# Side-chain edits in a minibinder against an Acinetobacter DUF4253 protein

The target is a DUF4253 domain-containing protein from Acinetobacter, possibly a single domain of it: MTTALYPLCQQVFPELTQVPYPLHPHEFHQFINWANTLHSNIQYVELKEYYDNGADQCYQLQQTQVDIEQLNNRIESEVEQLFAEYADATQDEQNEIDFAEHIYAILFDYLYAVAEQHDLALLLISNENPYWMLVPDQAEQIKHLIEAFNSTFSDVELYHYV

The starting minibinder has 84 residues: GYRFSRSMERALEEMTPAEREALEALLDELEREHGDGMVITAPGEPNAFIFFVDVNHMFKIRLVGDTLHVRDANTGERYEVRIQ

Co-folded model of the target and the binder:
């Protein structure tokens, strides 16, 4: 079976032209391992490890002058404030808070802001714990990548975070 | 187990061995009773920490003098643990 996903990813991450396609190109984890073969292009983040979010390993951020330690300090500070507000909230207020939604929003809003300043787009892969990547902010290329990804895998979704 | 955020790792470095030992013993008990969690600092409150498992199991811990003050954020229950 063939997919347009791999050639499109080689356009977005040019070093991958040197990497043979995986044996099972329609298996999501083989795609992730392939995409990360030479550089850390796609990052995985867990809710309870939001401070180990992969920004310090992200190849595309490493090619910028972004102070990644400062970025992570800002993310961590805002998440800690969210937890402090929750701990002091009334029971009714606590029942209204979706922590996962708020923590990921803080994280990805900061990544989006940095990406926008450097002509990068933030893409997310929907999953219990999300994946994220930064790609060149080129609308047509992004559209084709998303279409190819979503036609290749049925149980995860790639989308543009805006 | 339980995990420390970056800010919490820095806070641990500033504690005395007795304070750290007492805090970790408390965290071991909370983890045993409620499950795997993470530990973070509370912004704007020196020597305050939060142990979080899920929305139903969250504890605010404050180190004051020779005592750890614990509050269950969901029930409002409070207790204290003396540091040796």
């Amino acid at each position: 079976m063939t997919t347009a996903l791999y050639p499109l990813c080689q356009q977005v991450f040019p070093e991958l032209t040197q990497v043979p396609y995986p044996l099972h190109p329609h298996e999501f984890h083989q795609f992730i391992n392939w995409a990360n073969t030479l550089h850390s292009n796609i990052q995985y983040v867990e809710l309870k490890e939001y401070y180990d979010n992969g920004a310090d390993q992200c190849y595309q951020l490493q090619q910028t002058q972004v102070d990644i330690e400062q970025l992570n300090n800002r993310i961590e500070s805002e998440v800690e404030q969210l937890f402090a507000e929750y701990a002091d909230a009334t029971q009714d207020e606590q029942n209204e808070i979706d922590f996962a939604e708020h923590i990921y929003a803080i994280l990805f809003d900061y990544l989006y802001a940095v990406a926008e300043q450097h002509d990068l787009a933030l893409l997310l892969i929907s999953n219990e714990n999300p994946y994220w990547m930064l790609v060149p902010d080129q609308a047509e290329q992004i559209k084709h990548l998303i279409e190819a990804f979503n036609s290749t895998f049925s149980d995860v979704e790639l989308y543009h975070y805006v | 187990g339980y995990r420390f955020s970056r800010s919490m790792e820095r806070a641990l470095e500033e504690m005395t061995p007795a304070e750290r030992e007492a805090l970790e013993a408390l965290l071991d008990e909370l983890e045993r009773e409620h499950g795997d969690g993470m530990v973070i600092t509370a912004p704007g409150e020196p020597n305050a920490f939060i142990f979080f498992v899920d929305v139903n199991h969250m504890f605010k811990i404050r180190l004051v003098g020779d005592t750890l003050h614990v509050r269950d954020a969901n029930t409002g229950e409070r207790y204290e643990v003396r540091i040796q």

The target site combines a loop, from Glu46 to Tyr51, with a largely helical surface from Asn72 to Phe99. It offers aromatic side chains (Tyr50, Tyr51, Phe83, Tyr86, Phe99) among acidic ones (Glu46, Glu49, Glu76, Glu80, Asp88).

All structures and binding outcomes here come from computation, not from experiment. Each step edits the best design so far, called the template. The first template is the starting design, which has no reliably modelled position on the target.

## The binder's sheet and first helix

Step 1 combines I40L, F52G and K60R, in the first, second and third strands, and is predicted to be harmful. Neither version docks convincingly, so contacts cannot explain the difference. Glycine removes an aromatic ring and generally suits strands poorly, but its effect is not isolated.

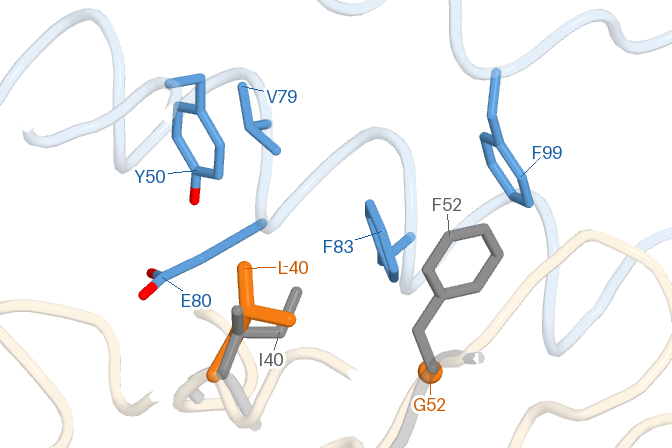
Binder edits I40L and F52G near target Tyr50, Phe83 and Phe99, with old side chains gray, new ones orange and target residues blue. These views use one predicted model apiece and draw its polar contacts as dashes; only those that persist from model to model count as bonds in the text.

Step 2 makes R6L in the first helix, G37D in the first strand and V55Y in a loop. The variant scores below the template, again without a dependable pose to interpret.

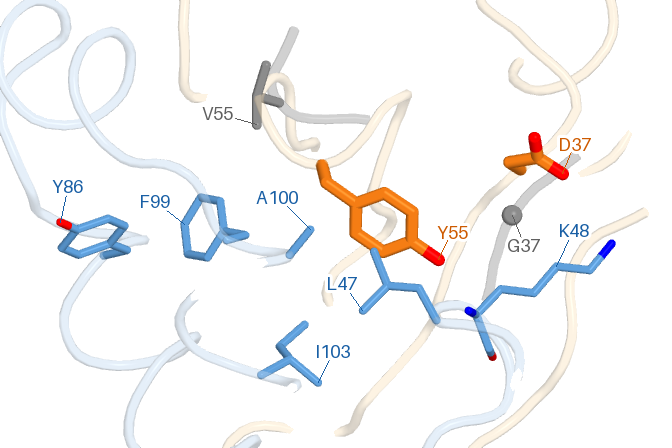
Binder edits V55Y and G37D with target Leu47, Lys48, Tyr86 and Phe99.

In step 3, S7N in the first helix, I40R in the first strand and R71I in the fourth are together predicted to diminish binding. A charge moves from one strand to another, but the placement remains uncertain and the starting design is kept.

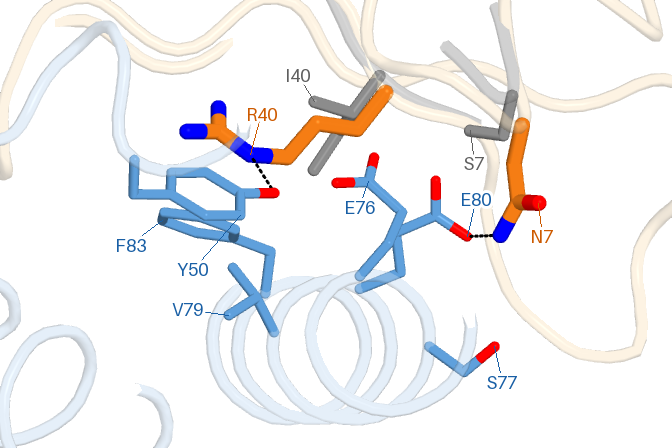
Binder edits I40R and S7N with target Tyr50, Glu76, Glu80 and Phe83.

Step 4 makes M38L alone, in the first strand, and is predicted to boost binding. The binder now adopts a well-defined pose, with Leu38 against target Lys48, Tyr50 and Tyr51. Leucine is branched and less flexible than methionine, and may better fit a surface formed by tyrosine rings and the hydrocarbon stem of a lysine. This variant becomes the template.

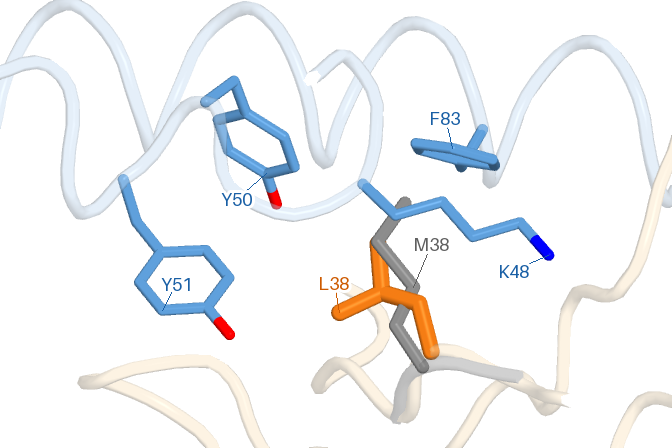
Binder edit M38L with target Lys48, Tyr50, Tyr51 and Phe83.

## The target loop and Phe83

Step 5 pairs R3Q, in the N-terminal loop, with I50L and F52L in the second strand. The set is predicted to be strongly deleterious, and the defined pose is lost. In the template, binder Arg3 forms salt bridges with target Glu46 and Glu49, Ile50 rests on target Phe83, and Phe52 contacts target Lys48, Phe83 and Phe99. Glutamine cannot supply the charge, and the leucines reshape the hydrophobic surface; either change could be responsible.

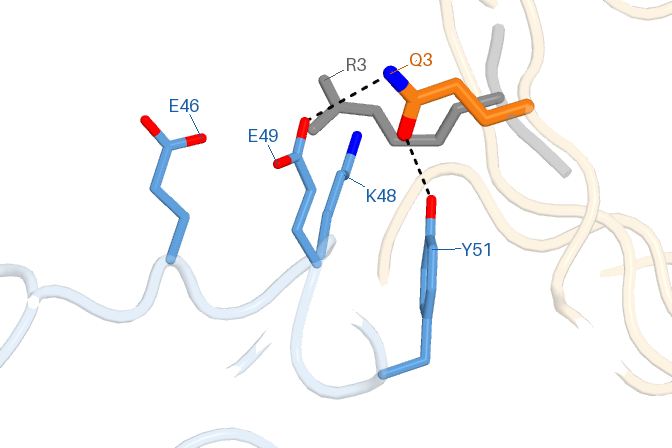
Binder edit R3Q with target Glu46, Lys48, Glu49 and Tyr51.

F4L, in the same binder loop, is step 6 and scores below the template. Both residues make a backbone hydrogen bond to target Tyr51, so the contacts leave the decline unexplained. The phenylalanine ring may help to hold the loop in shape.

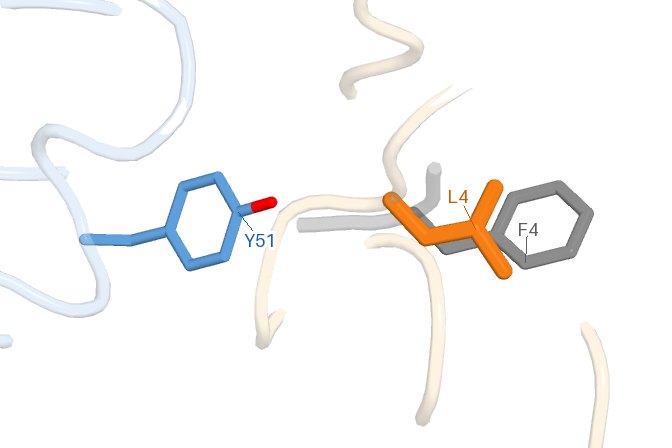
Binder edit F4L beside target Tyr51.

Step 7 introduces F52Y in the second strand, N74R in a loop and Y79F in the fifth strand, and is predicted to be beneficial. Tyr52 preserves the aromatic packing against target Lys48, Phe83 and Phe99. Binder Asn74 had hydrogen-bonded to target Gln94; the longer Arg74 instead reaches Asn95 and lies against Gln91, to which it also makes a backbone hydrogen bond. Position 79 has no persistent contact in either form. The new polar contacts may contribute, although no edit is tested alone. All three are carried forward.

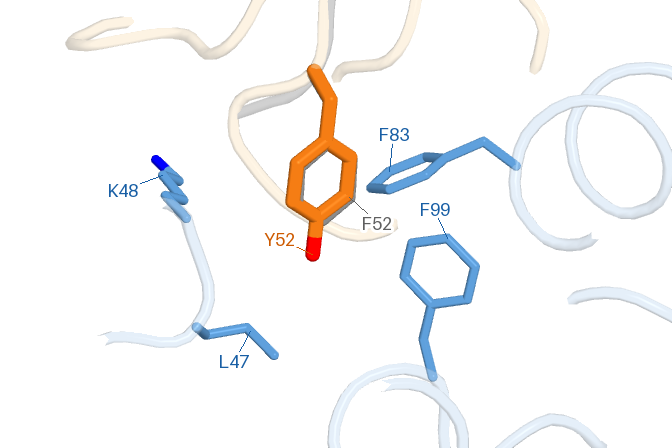
Binder edit F52Y with target Leu47, Lys48, Phe83 and Phe99.

## The helical face, from Glu76 to Ala87

Step 8 places valine at three positions: I40V and T41V in the first strand, and A73V in a loop. Together they are predicted to boost binding greatly. Val40 keeps the contact with target Phe83 but loses the one Ile40 made with Glu80. Val41 gives up the threonine's hydrogen bond to Glu80 and only grazes that residue. Val73 stays against target Ala87, without the former backbone hydrogen bond to Gln94.

Elsewhere, binder Arg10 gains a salt bridge with target Glu76, while binder Glu45 comes near the like-charged Asp88. Binder Pro43 leaves target Gln81, and Met58 leaves Phe83 and Ala87. These shifts suggest that the binder settles into a better overall fit despite losing hydrogen bonds. The three valines enter the template as a group.

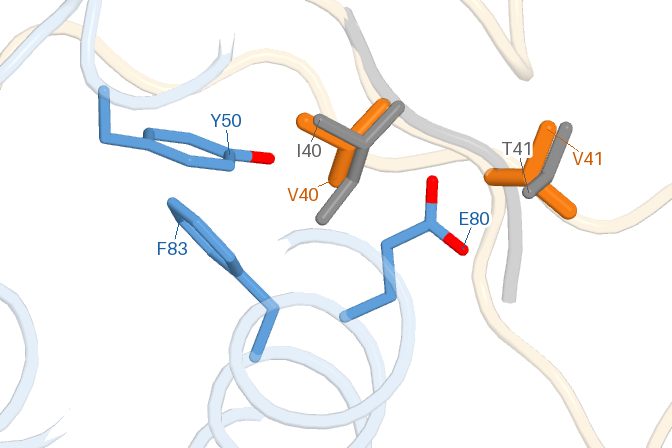
Binder edits I40V and T41V with target Tyr50, Glu80 and Phe83.

Step 9 applies R6K and S7N in the first helix with the reversion L38M, and scores far below the template. Positions 6 and 7 retain their hydrogen bonds to target Glu76 and Glu80, and Asn7 adds packing against both. Met38, however, lacks leucine's contact with target Tyr51, and the Arg10 salt bridge to Glu76 disappears. New contacts from binder Ser5, Met58 and Arg74, to target Glu76, Phe83 and Asn95 respectively, evidently do not compensate. The result agrees with the preference for leucine in step 4, though the helix edits may share the cost.

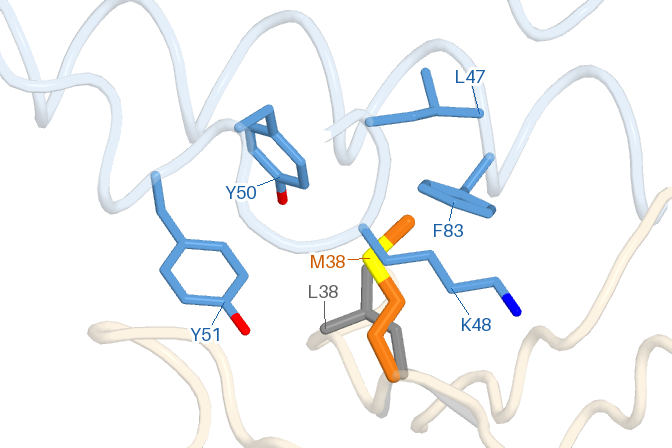
Binder edit L38M with target Lys48, Tyr50, Tyr51 and Phe83.

## The periphery of the sheet

Step 10 makes R82P in the fifth strand and is predicted to be neutral. Neither residue consistently contacts the target. Proline usually disrupts strands, but may be tolerated so near the chain's end. The template is retained.

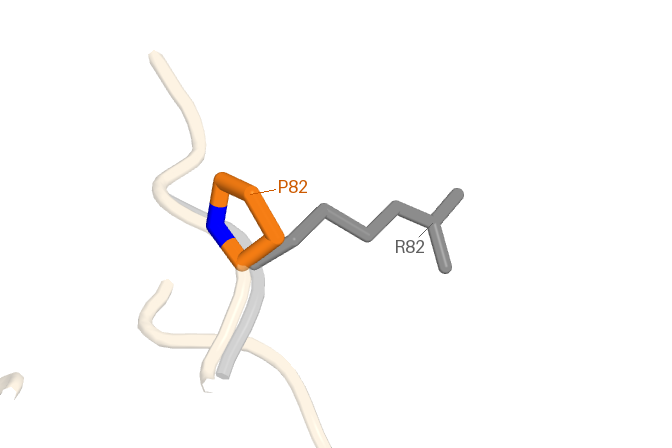
Binder edit R82P, with no target residue near enough to draw.

In step 11, R62T and V64I in the third strand and I83V in the C-terminal loop are predicted to be harmless, with no clear gain. None of these positions engages the target steadily before or after, which probably explains the indifference. The edits are not adopted.

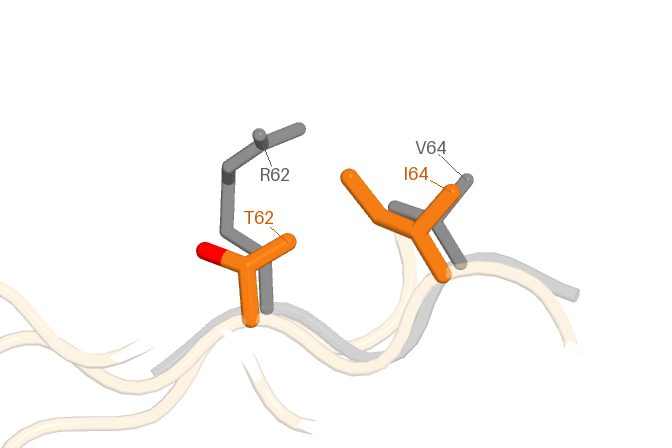
Binder edits R62T and V64I, with no target residue in range.

## The aromatic patch and its acidic borders

Step 12 combines R3E, S7L and Y52H and is predicted to diminish binding sharply. No credible pose remains. Glu3 would bring a negative charge to target Glu46 and Glu49, where Arg3 forms salt bridges. Leu7 cannot reproduce serine's side-chain hydrogen bond to target Glu80, and His52 offers a smaller, more polar ring to Phe83 and Phe99. Each is a plausible cause.

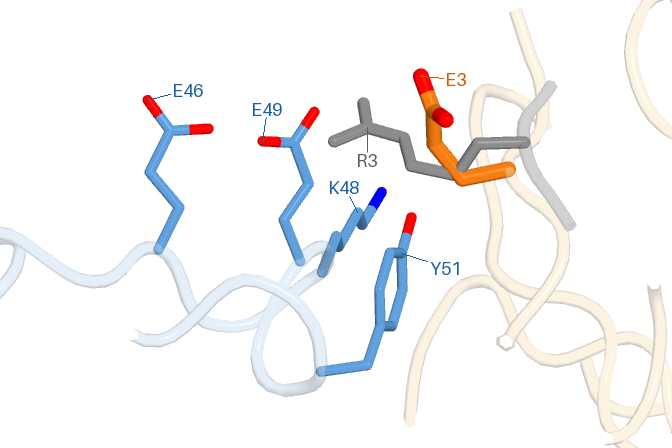
Binder edit R3E with target Glu46, Lys48, Glu49 and Tyr51.

For step 13, the single edit M58F in the third strand is predicted to be very harmful. Binder Met58 nestles against target Tyr86 and Phe99, whereas the variant cannot be placed with confidence. A rigid ring probably fails to fit where the flexible methionine can, even with aromatic neighbours.

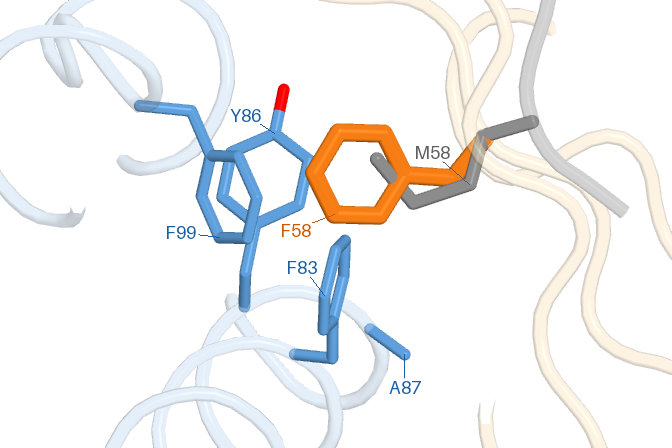
Binder edit M58F with target Phe83, Tyr86, Ala87 and Phe99.

Step 14, with R6Q, V40Y and R74W, scores well below the template and also loses the pose. Binder Arg6 bonds to target Glu76 through the backbone, which glutamine could in principle do too, and Arg74 by now only brushes Gln91. Val40 sits directly on target Phe83, so crowding by tyrosine is a reasonable but unproven explanation.

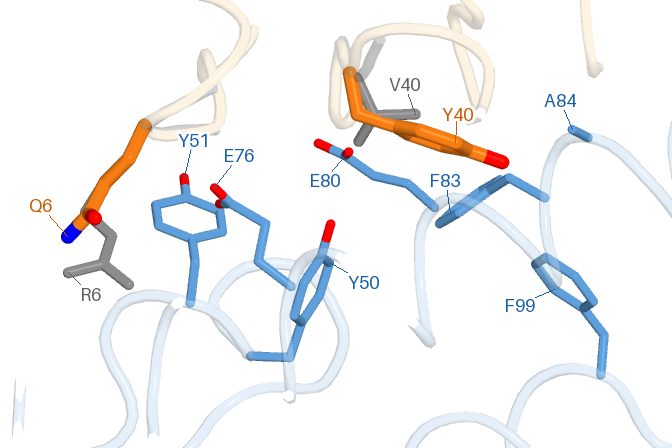
Binder edits R6Q and V40Y, overlaid on the template's pose, with target Tyr50, Glu76, Glu80 and Phe83.

Step 15 makes I50K and V53N in the second strand and K60N in the third. The combination is predicted to be highly deleterious, leaving no reliable docking. Lys50 would put a charge where isoleucine meets target Phe83, and Asn60 cannot keep lysine's salt bridge to target Asp88. Asn53 may also weaken the strand that makes a backbone hydrogen bond to target Lys48.

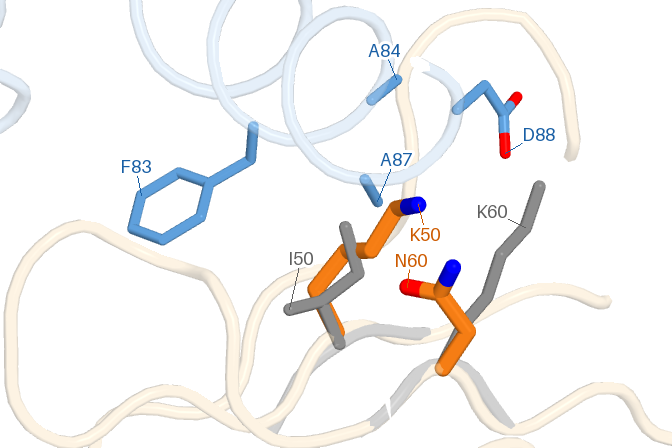
Binder edits I50K and K60N, overlaid on the template's pose, with target Phe83, Ala84, Ala87 and Asp88.

In step 16, V41Q is predicted to diminish binding substantially. Glutamine, like valine, makes only marginal contact with target Glu80, yet the salt bridge between binder Arg10 and target Glu76 is lost. The effect therefore appears indirect: a compact, β-branched residue here may help to position the first helix.

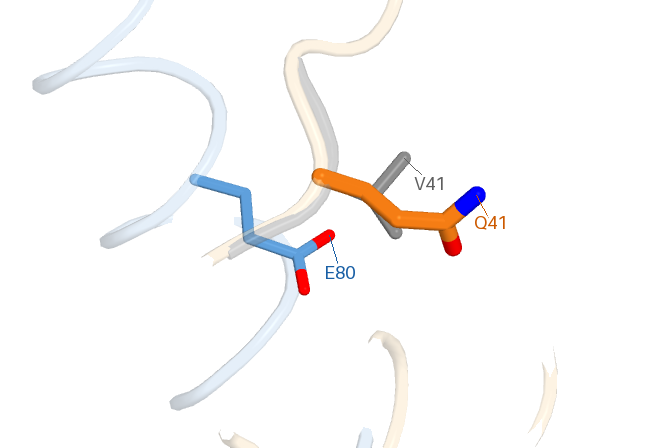
Binder edit V41Q beside target Glu80.

## The resulting interface

The best design is the template from step 8, carrying M38L, I40V, T41V, F52Y, A73V, N74R and Y79F. It scores far above the start and has a confidently predicted interface.

Final sequence: GYRFSRSMERALEEMTPAEREALEALLDELEREHGDGLVVVAPGEPNAFIFYVDVNHMFKIRLVGDTLHVRDVRTGERFEVRIQ

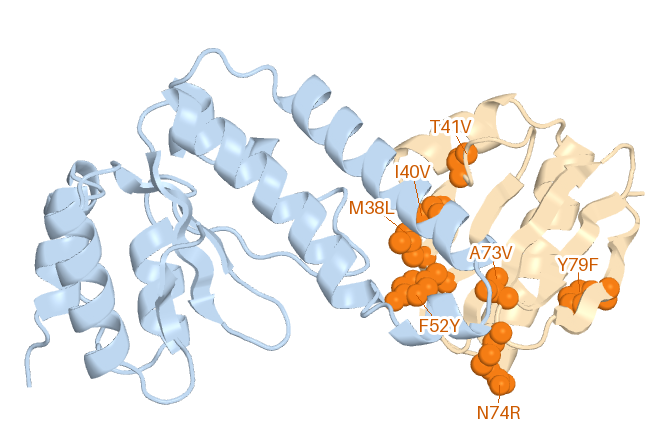
The final complex, with the target pale blue, the binder pale orange and side chains that differ from the start as orange spheres.

The predictions favor a closely fitted hydrophobic surface around target Phe83. On the binder, this means leucine at 38, also reaching the target's Tyr50 and Tyr51, compact aliphatic residues at 40 and 50, and tyrosine or phenylalanine at 52. Val55 and the flexible Met58 cover target Tyr86 and Phe99, and Val73 meets Ala87.

Around this patch, the favored design answers the target's acids with positive charge: Arg3 for Glu46 and Glu49, Arg10 for Glu76, and Lys60 and Arg71 for Asp88. Binder Ser7 supplies a hydrogen bond to Glu80, and backbone bonds from positions 4, 36 and 53 secure the target loop. These roles are inferred from modelled contacts and, for some positions, combined edits.

The single edits argue most directly for avoiding methionine at 38, leucine at 4, phenylalanine at 58 and glutamine at 41. The combined edits also caution against bulk or charge facing Phe83, and against removing the basic residues that pair with the target's acids.